Side-chain edits in a minibinder against a bacterial winged helix DNA-binding domain-containing protein

Target sequence: MPDLDKIIHERARLLILTHLASNEDTEVSFNDIQNKLDFSSGNLSVQLRKLADANYLKIHKTYKDNKPYTTVMITASGAAALKAYLEEMEQIIKSLKK

Starting binder sequence (94 residues): DEEEEDLEELEELIDPLEDALVALRASGNNSEALIKFIARLMEVADAVLKILKRRAERGGGLSEEERARLARMSKRLEKILSAFKEAFAKLMKR

Co-folded model of the target and the binder:
């Protein structure tokens, strides 16, 4: 039976990965994700850590104007996993007919 | 009964999901439209999984009417997801 990736099958994480995939090969700032996708900083930090632990994105912590500046970028593994997640969802939907 | 409620729940989610997809494509994939689409997609996915899980636990067959109803819903959902995947795959190939 098809099974959805538990890391991706969560509203916040699916939204983050989909947003980052549309910006592939571009680092996206923590603040941009927070503002555009309407996250609290605490919740966003937790979700990004879970995705990074799964190797679906990379987190880069640096400084800009002497202040902490965090950016993220989807990995090849994350992009492939998101694609596989959507393909699995399609198979689950098709199973309704059987 | 529970099976009919599950089917009604899924059936009620399809139009909102399709509307969200149309809005997403019309907006050029802006973040507000993406938030709404992903929320609807998660609801649909959970409703579909619930139907499949209950069906597997009960072991009962589907009536001809139930099978036709689910087939129609499946075809609509497949089209919606395929359209989303096409937009997504195009972005991923850059």
């Amino acid at each position: 039976m098809p099974d959805l990736d538990k890391i991706i099958h969560e509203r916040a994480r699916l939204l983050i990965l989909t947003h980052l995939a549309s910006n592939e090969d571009t680092e996206v700032s923590f603040n941009d994700i927070q503002n555009k996708l309407d996250f609290s900083s605490g919740n966003l930090s937790v979700q990004l850590r879970k995705l990074a632990d799964a190797n679906y994105l990379k987190i880069h912590k640096t400084y800009k104007d002497n202040k902490p500046y965090t950016t993220v970028m989807i990995t090849a593994s994350g992009a492939a996993a998101l694609k596989a997640y959507l393909e699995e969802m399609e198979q689950i939907i098709k199973s309704l007919k059987k | 009964d529970e099976e009919e409620e599950d089917l009604e729940e899924l059936e009620e989610l399809i139009d909102p999901l399709e509307d969200a997809l149309v809005a997403l494509r019309a907006s050029g994939n802006n973040s507000e439209a993406l938030i709404k689409f992903i929320a609807r997609l998660m609801e649909v996915a959970d409703a579909v999984l619930k139907i499949l899980k209950r069906r597997a636990e009960r072991g009962g067959g589907l009536s001809e009417e139930e099978r036709a109803r689910l087939a129609r819903m499946s075809k609509r959902l497949e089209k919606i997801l395929s359209a989303f995947k096409e937009a997504f795959a195009k972005l991923m190939k850059r």

The site on the winged helix protein was mostly helical. Binder helix 2 ran from target Lys36 and Leu37, past Leu15, Leu14 and the loop residue His9, to Ile92 and Leu96. Binder helix 3 followed the target from Lys97 back to Leu86 and ended near Ala21 and Ser22. No experiments were used; all structures and binding effects were computational predictions. Each design was made from, and compared with, the best one so far, called the template.

Design 1. With I35V, the binder's affinity was predicted to hold steady. Valine, one carbon shorter, still reached target Leu15 and Leu37 from helix 2, suggesting that the extra carbon contributed little. The starting binder remained the template.

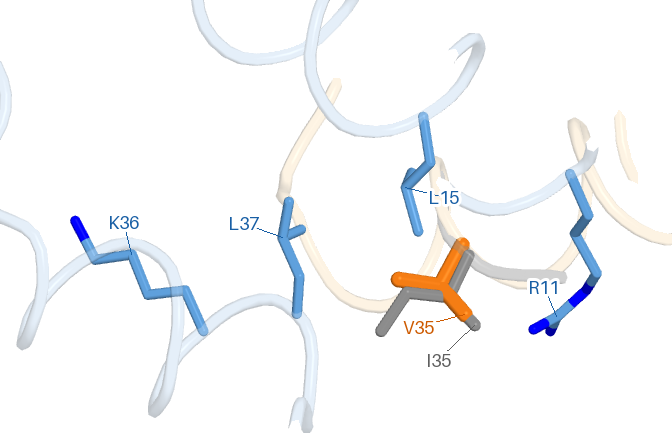
Binder edit I35V beside target Leu15, Lys36 and Leu37, with the old side chain in gray, the new one in orange and target residues in blue. Each close-up shows one of several predicted models, with close polar atoms joined by dashes; the text goes by what most predictions agree on, which may be fewer bonds.

Design 2. Once S31H+L70I was made, the binder was expected to grip more loosely than the template. In helix 2, His31 still lay against target Lys36 but lacked the serine's hydrogen bond to its backbone. In helix 3, Ile70 kept contact with target Leu96, while binder Arg55, Ala71 and Ser74 each lost an interaction nearby. Either edit could have been responsible, and both were discarded.

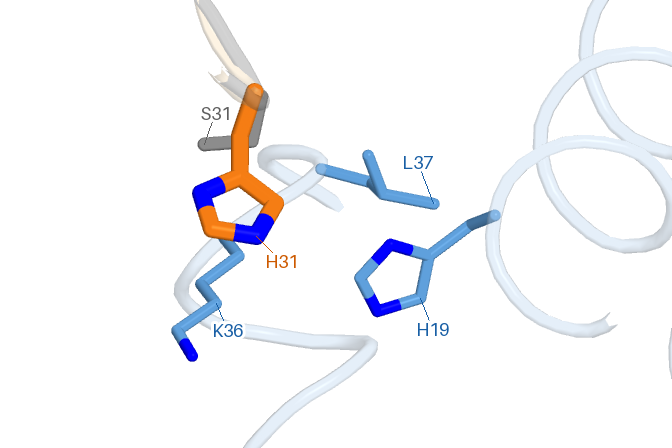
Binder edit S31H with target His19, Lys36 and Leu37.

Design 3. The predicted interface for L77M was about equal to the template's. Methionine in helix 3 rested on target Ile93, as the similarly hydrophobic leucine had. Binder Arg94 gained a salt bridge to target Glu24, while binder Leu34 and Ser74 lost packing on target His19 and Leu96, respectively. The edit was not kept.

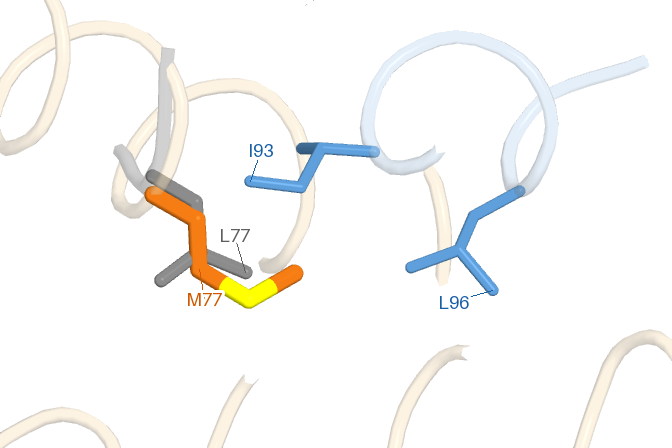
Binder edit L77M with target Ile93 and Leu96.

Design 4. For a binder carrying L91F, computed affinity was essentially unchanged. Both side chains met target Ser22 from the end of helix 3, and the larger ring found no additional partner. The template kept Leu91.

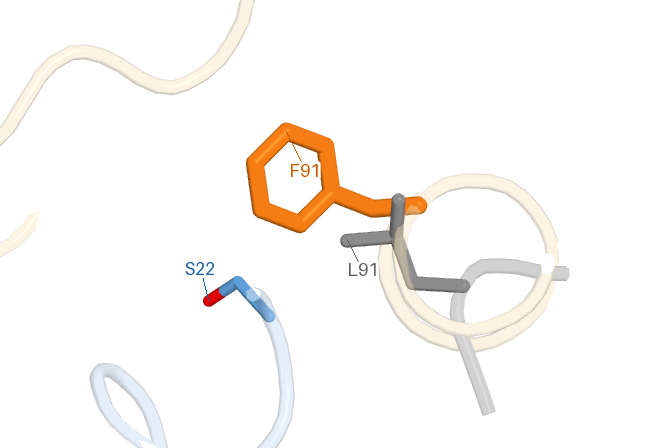
Binder edit L91F with target Ser22.

Design 5. After V48W+E78Q, the modelled grip was looser than the template's. Trp48 in helix 2 retained the valine's contacts with target Ile92 and Leu96, reached Ile93 and hydrogen-bonded to the Ile92 backbone. Neutral Gln78 in helix 3 stayed against target Lys94 but lost the salt bridge to Lys97. Farther away, binder Ser31 left target Lys36 for His19 and Ser22. The added bulk or the lost charge may have outweighed the new contacts, and neither edit was retained.

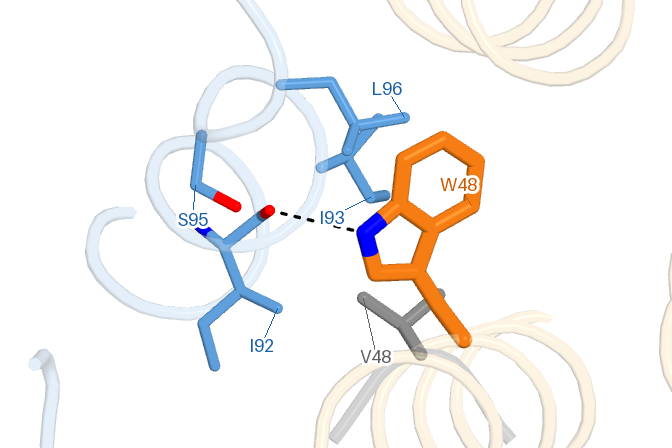
Binder edit V48W with target Ile92, Ile93, Ser95 and Leu96.

Design 6. The interface computed for D46N+L52F was on a par with the template's. Both helix 2 replacements kept their partners: Asn46 hydrogen-bonded to target His9, and Phe52 covered target Ile92, Ser95 and Leu96. Binder Leu49 gained packing while its neighbours Val48 and Ile51 lost some, possibly an even exchange. The template was unchanged.

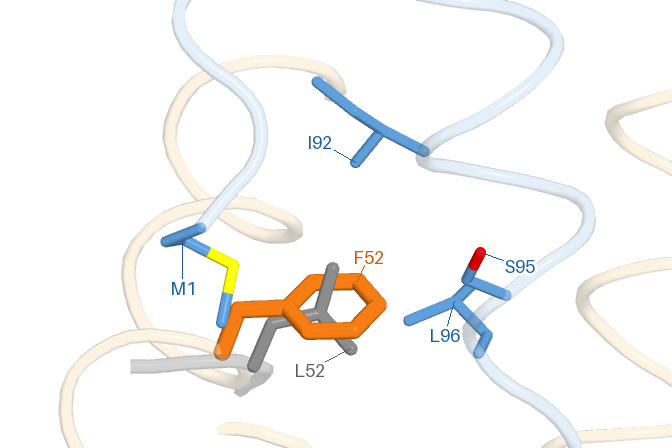
Binder edit L52F with target Met1, Ile92, Ser95 and Leu96.

Design 7. With M42F+R55A, affinity was expected to stay level. Phe42, midway along helix 2, touched target His9, Glu10, Arg11 and Leu14 just as methionine had. Ala55 gave up the arginine's hydrogen bonds to the backbone of target Ser95, Leu96 and Lys98 and had no lasting contact of its own. Those bonds were apparently either dispensable or offset by other changes. The pair was not carried forward.

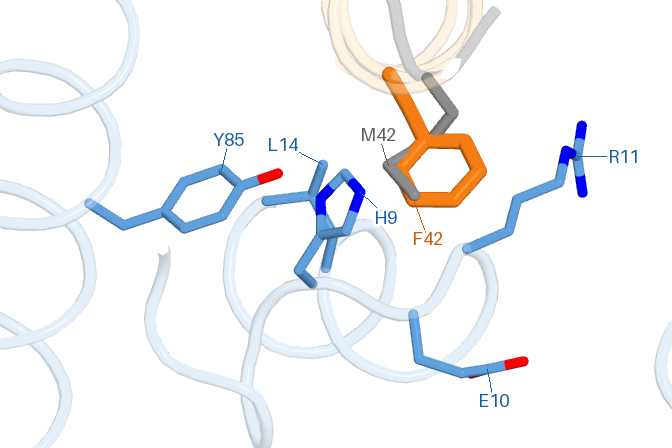
Binder edit M42F with target His9, Glu10, Arg11 and Leu14.

Design 8. Once M42L+A71T was made, the binder was predicted to hold about as tightly as the template. Leu42 kept target Arg11 and Leu14 but no longer reached His9 or Glu10, hinting that the methionine's full reach was unnecessary. Thr71 in helix 3 lay against target Lys97, as alanine had. Neither edit was adopted.

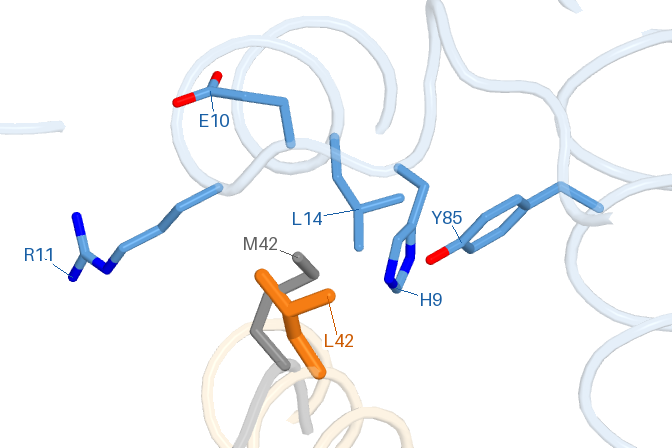
Binder edit M42L with target His9, Glu10, Arg11 and Leu14.

Design 9. The predicted interface for M42G was better than the template's. Glycine surrendered the methionine's packing and only grazed target His9 and Leu14. Binder Ser31 moved its hydrogen bond from target Lys36 to His19, which binder Ile35 now also touched. Removing the side chain may have let helix 2 settle differently, but similar shifts occurred without benefit in designs 5, 7 and 8, so the contacts did not explain the gain. This design became the template.

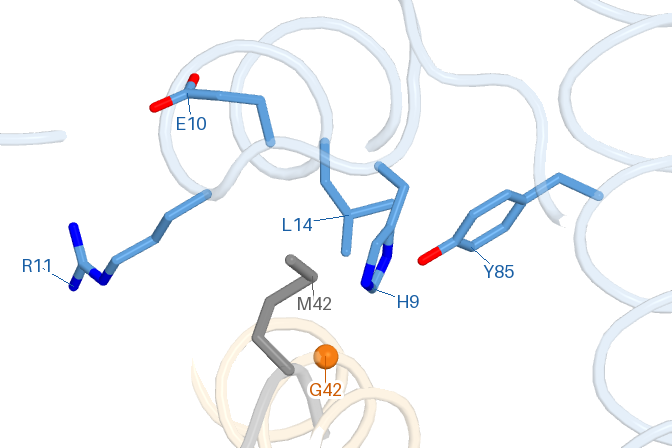
Binder edit M42G with target His9, Glu10, Arg11, Leu14 and Tyr85.

Design 10. For a binder carrying L34I+I38M, affinity was predicted to rise. In helix 2, position 34 exchanged target Thr18 for Ser22. Met38 kept the isoleucine's contacts with target Leu14 and Thr18 and reached Leu86 in place of Leu15, which binder Ala39 now met. Binder Ser31 switched its hydrogen bond to target Ser22. The longer, flexible methionine may have spanned the two target helices better, although neither edit was tested alone. Both joined M42G in the template.

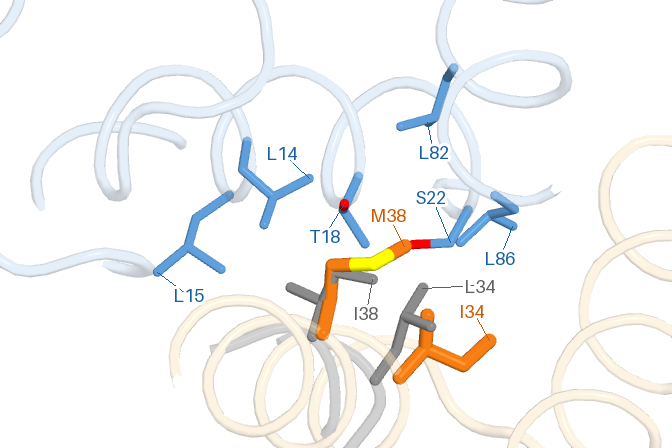
Binder edits L34I+I38M with target Leu14, Leu15, Thr18, Ser22 and Leu86.

Design 11. After D46N, the modelled grip matched that of the new template. The amide hydrogen-bonded to target His9 as the carboxylate had, which suggested, in agreement with design 6, that this bond needed no negative charge. The template kept Asp46.

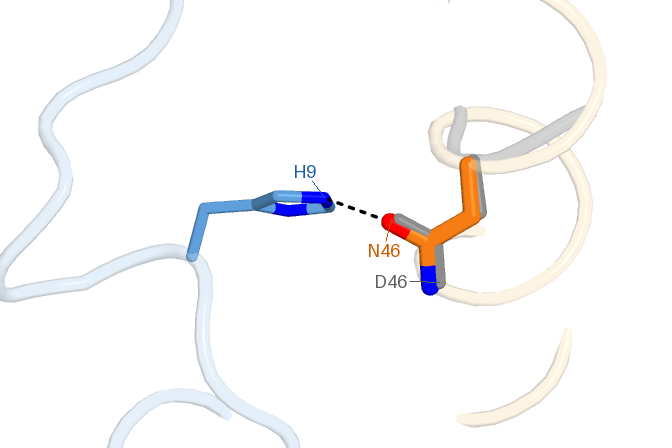
Binder edit D46N with target His9.

Design 12. The interface computed for L41M was about as good as the template's. Either hydrophobic side chain lay against target Met89 from helix 2. Binder Ile34 lost contact with target Ser22, as it had in design 11, again without evident cost. The edit was set aside.

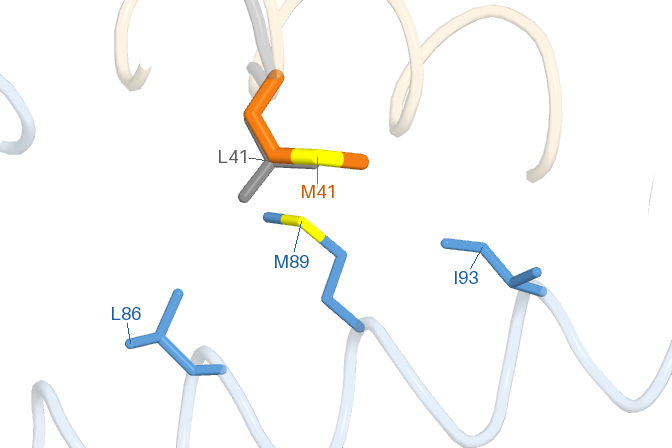
Binder edit L41M with target Leu86, Met89 and Ile93.

Design 13. With E78G, predicted affinity held steady. Glycine lost both the packing on target Lys94 and the salt bridge to Lys97, and merely brushed Ile93. The bridge thus seemed to add little, as is common where water competes for charged groups. This made tryptophan the likelier cause of the loss in design 5, though the templates differed. Binder Glu78 was retained.

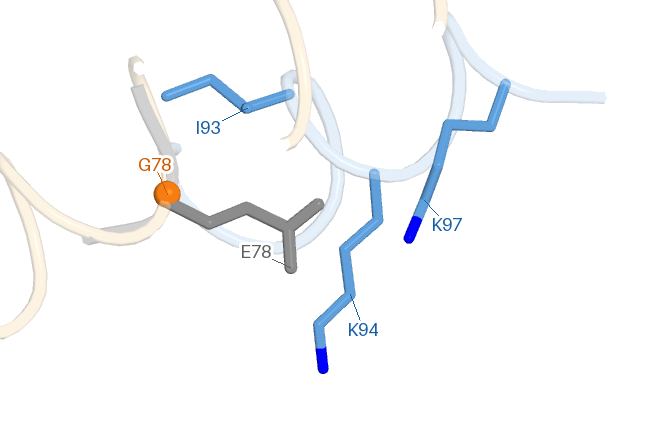
Binder edit E78G with target Ile93, Lys94 and Lys97.

Design 14. Once V48S was made, the binder was expected to grip about as tightly as the template. The small polar serine kept target Leu96 but lost Ile92, while binder Leu81 gained target Ile93. Neighbouring leucines on the binder may have covered this hydrophobic patch sufficiently. The edit was not kept.

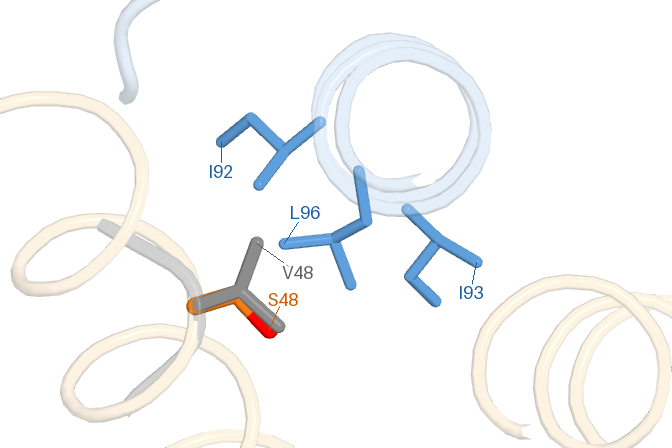
Binder edit V48S with target Ile92, Ile93 and Leu96.

Design 15. The predicted interface for S31N+M92Q was comparable to the template's. Asn31 hydrogen-bonded to target His19 rather than Ser22, which it still touched. At the end of helix 3, polar Gln92 replaced the methionine's packing on target Ala21 and Ala79 with faint contact to Ala79 and Lys83. Both peripheral positions appeared tolerant, and the template stood.

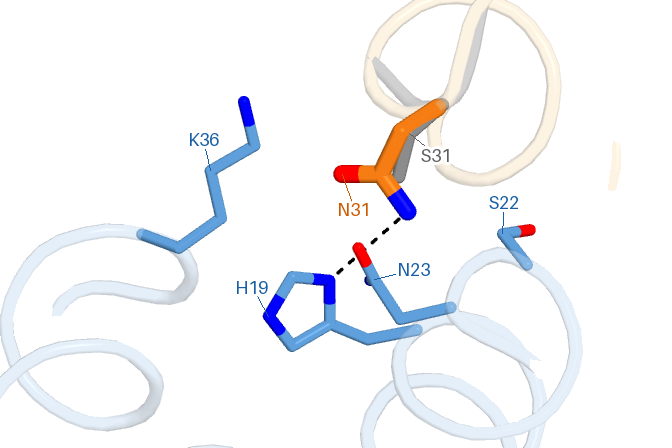
Binder edit S31N with target His19, Ser22, Asn23 and Lys36.

Design 16. For a binder carrying G42L+F88M, computed affinity stayed about the same. Leu42 restored packing on target Arg11 and Leu14, whereas Met88 in helix 3 only skimmed target Leu82 and Leu86, where phenylalanine had sat closely. The edits may have offset each other, but the result cautioned against reading design 9 as simple relief of crowding. Neither was adopted.

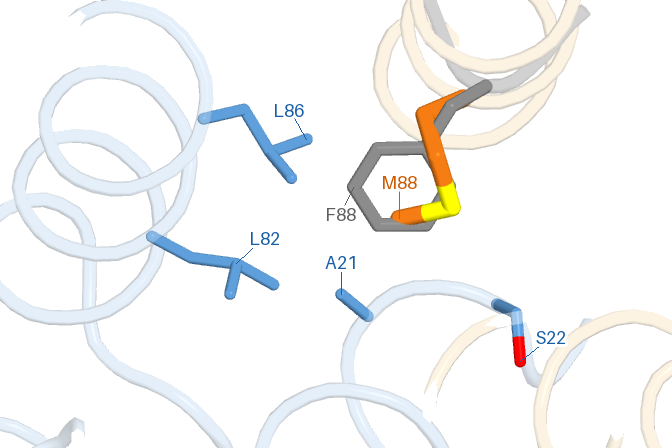
Binder edit F88M with target Ala21, Ser22, Leu82 and Leu86.

The best binder overall was design 10, which carried L34I+I38M+M42G. It was predicted to bind better than the starting binder, and its interface was modelled with confidence.

Final binder sequence: DEEEEDLEELEELIDPLEDALVALRASGNNSEAIIKFMARLGEVADAVLKILKRRAERGGGLSEEERARLARMSKRLEKILSAFKEAFAKLMKR

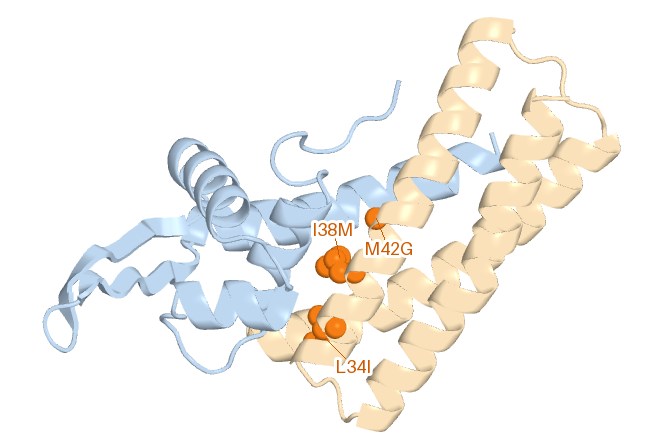
The whole final complex, with the target in pale blue, the binder in pale orange and the edited residues of L34I+I38M+M42G as orange spheres.

Overall, the predictions favored a largely hydrophobic face on two binder helices. On helix 2, Ile35 met target His19, Lys36 and Leu37; Leu41 and Ala45 met target Met89; and Val48, Leu49, Ile51 and Leu52 covered the target's Ile92 and Leu96 patch. On helix 3, Leu77, Leu81, Phe84 and Phe88 lined the target from Ile93 back to Leu82. The gains came from glycine at binder position 42, although it was not shown to be essential, and from Ile34 together with a flexible Met38 reaching target Leu14, Thr18 and Leu86.

Among polar contacts, the predictions supported small hydrogen-bonding side chains at binder positions 31 and 46, with no evident need for charge at 46 or 78. Exchanging one hydrophobic residue for another at binder positions 35, 41, 77 or 91 brought no advantage. The combinations to avoid were S31H+L70I and V48W+E78Q, each of which put a bulky ring in place of a small side chain, although neither ring was tested alone.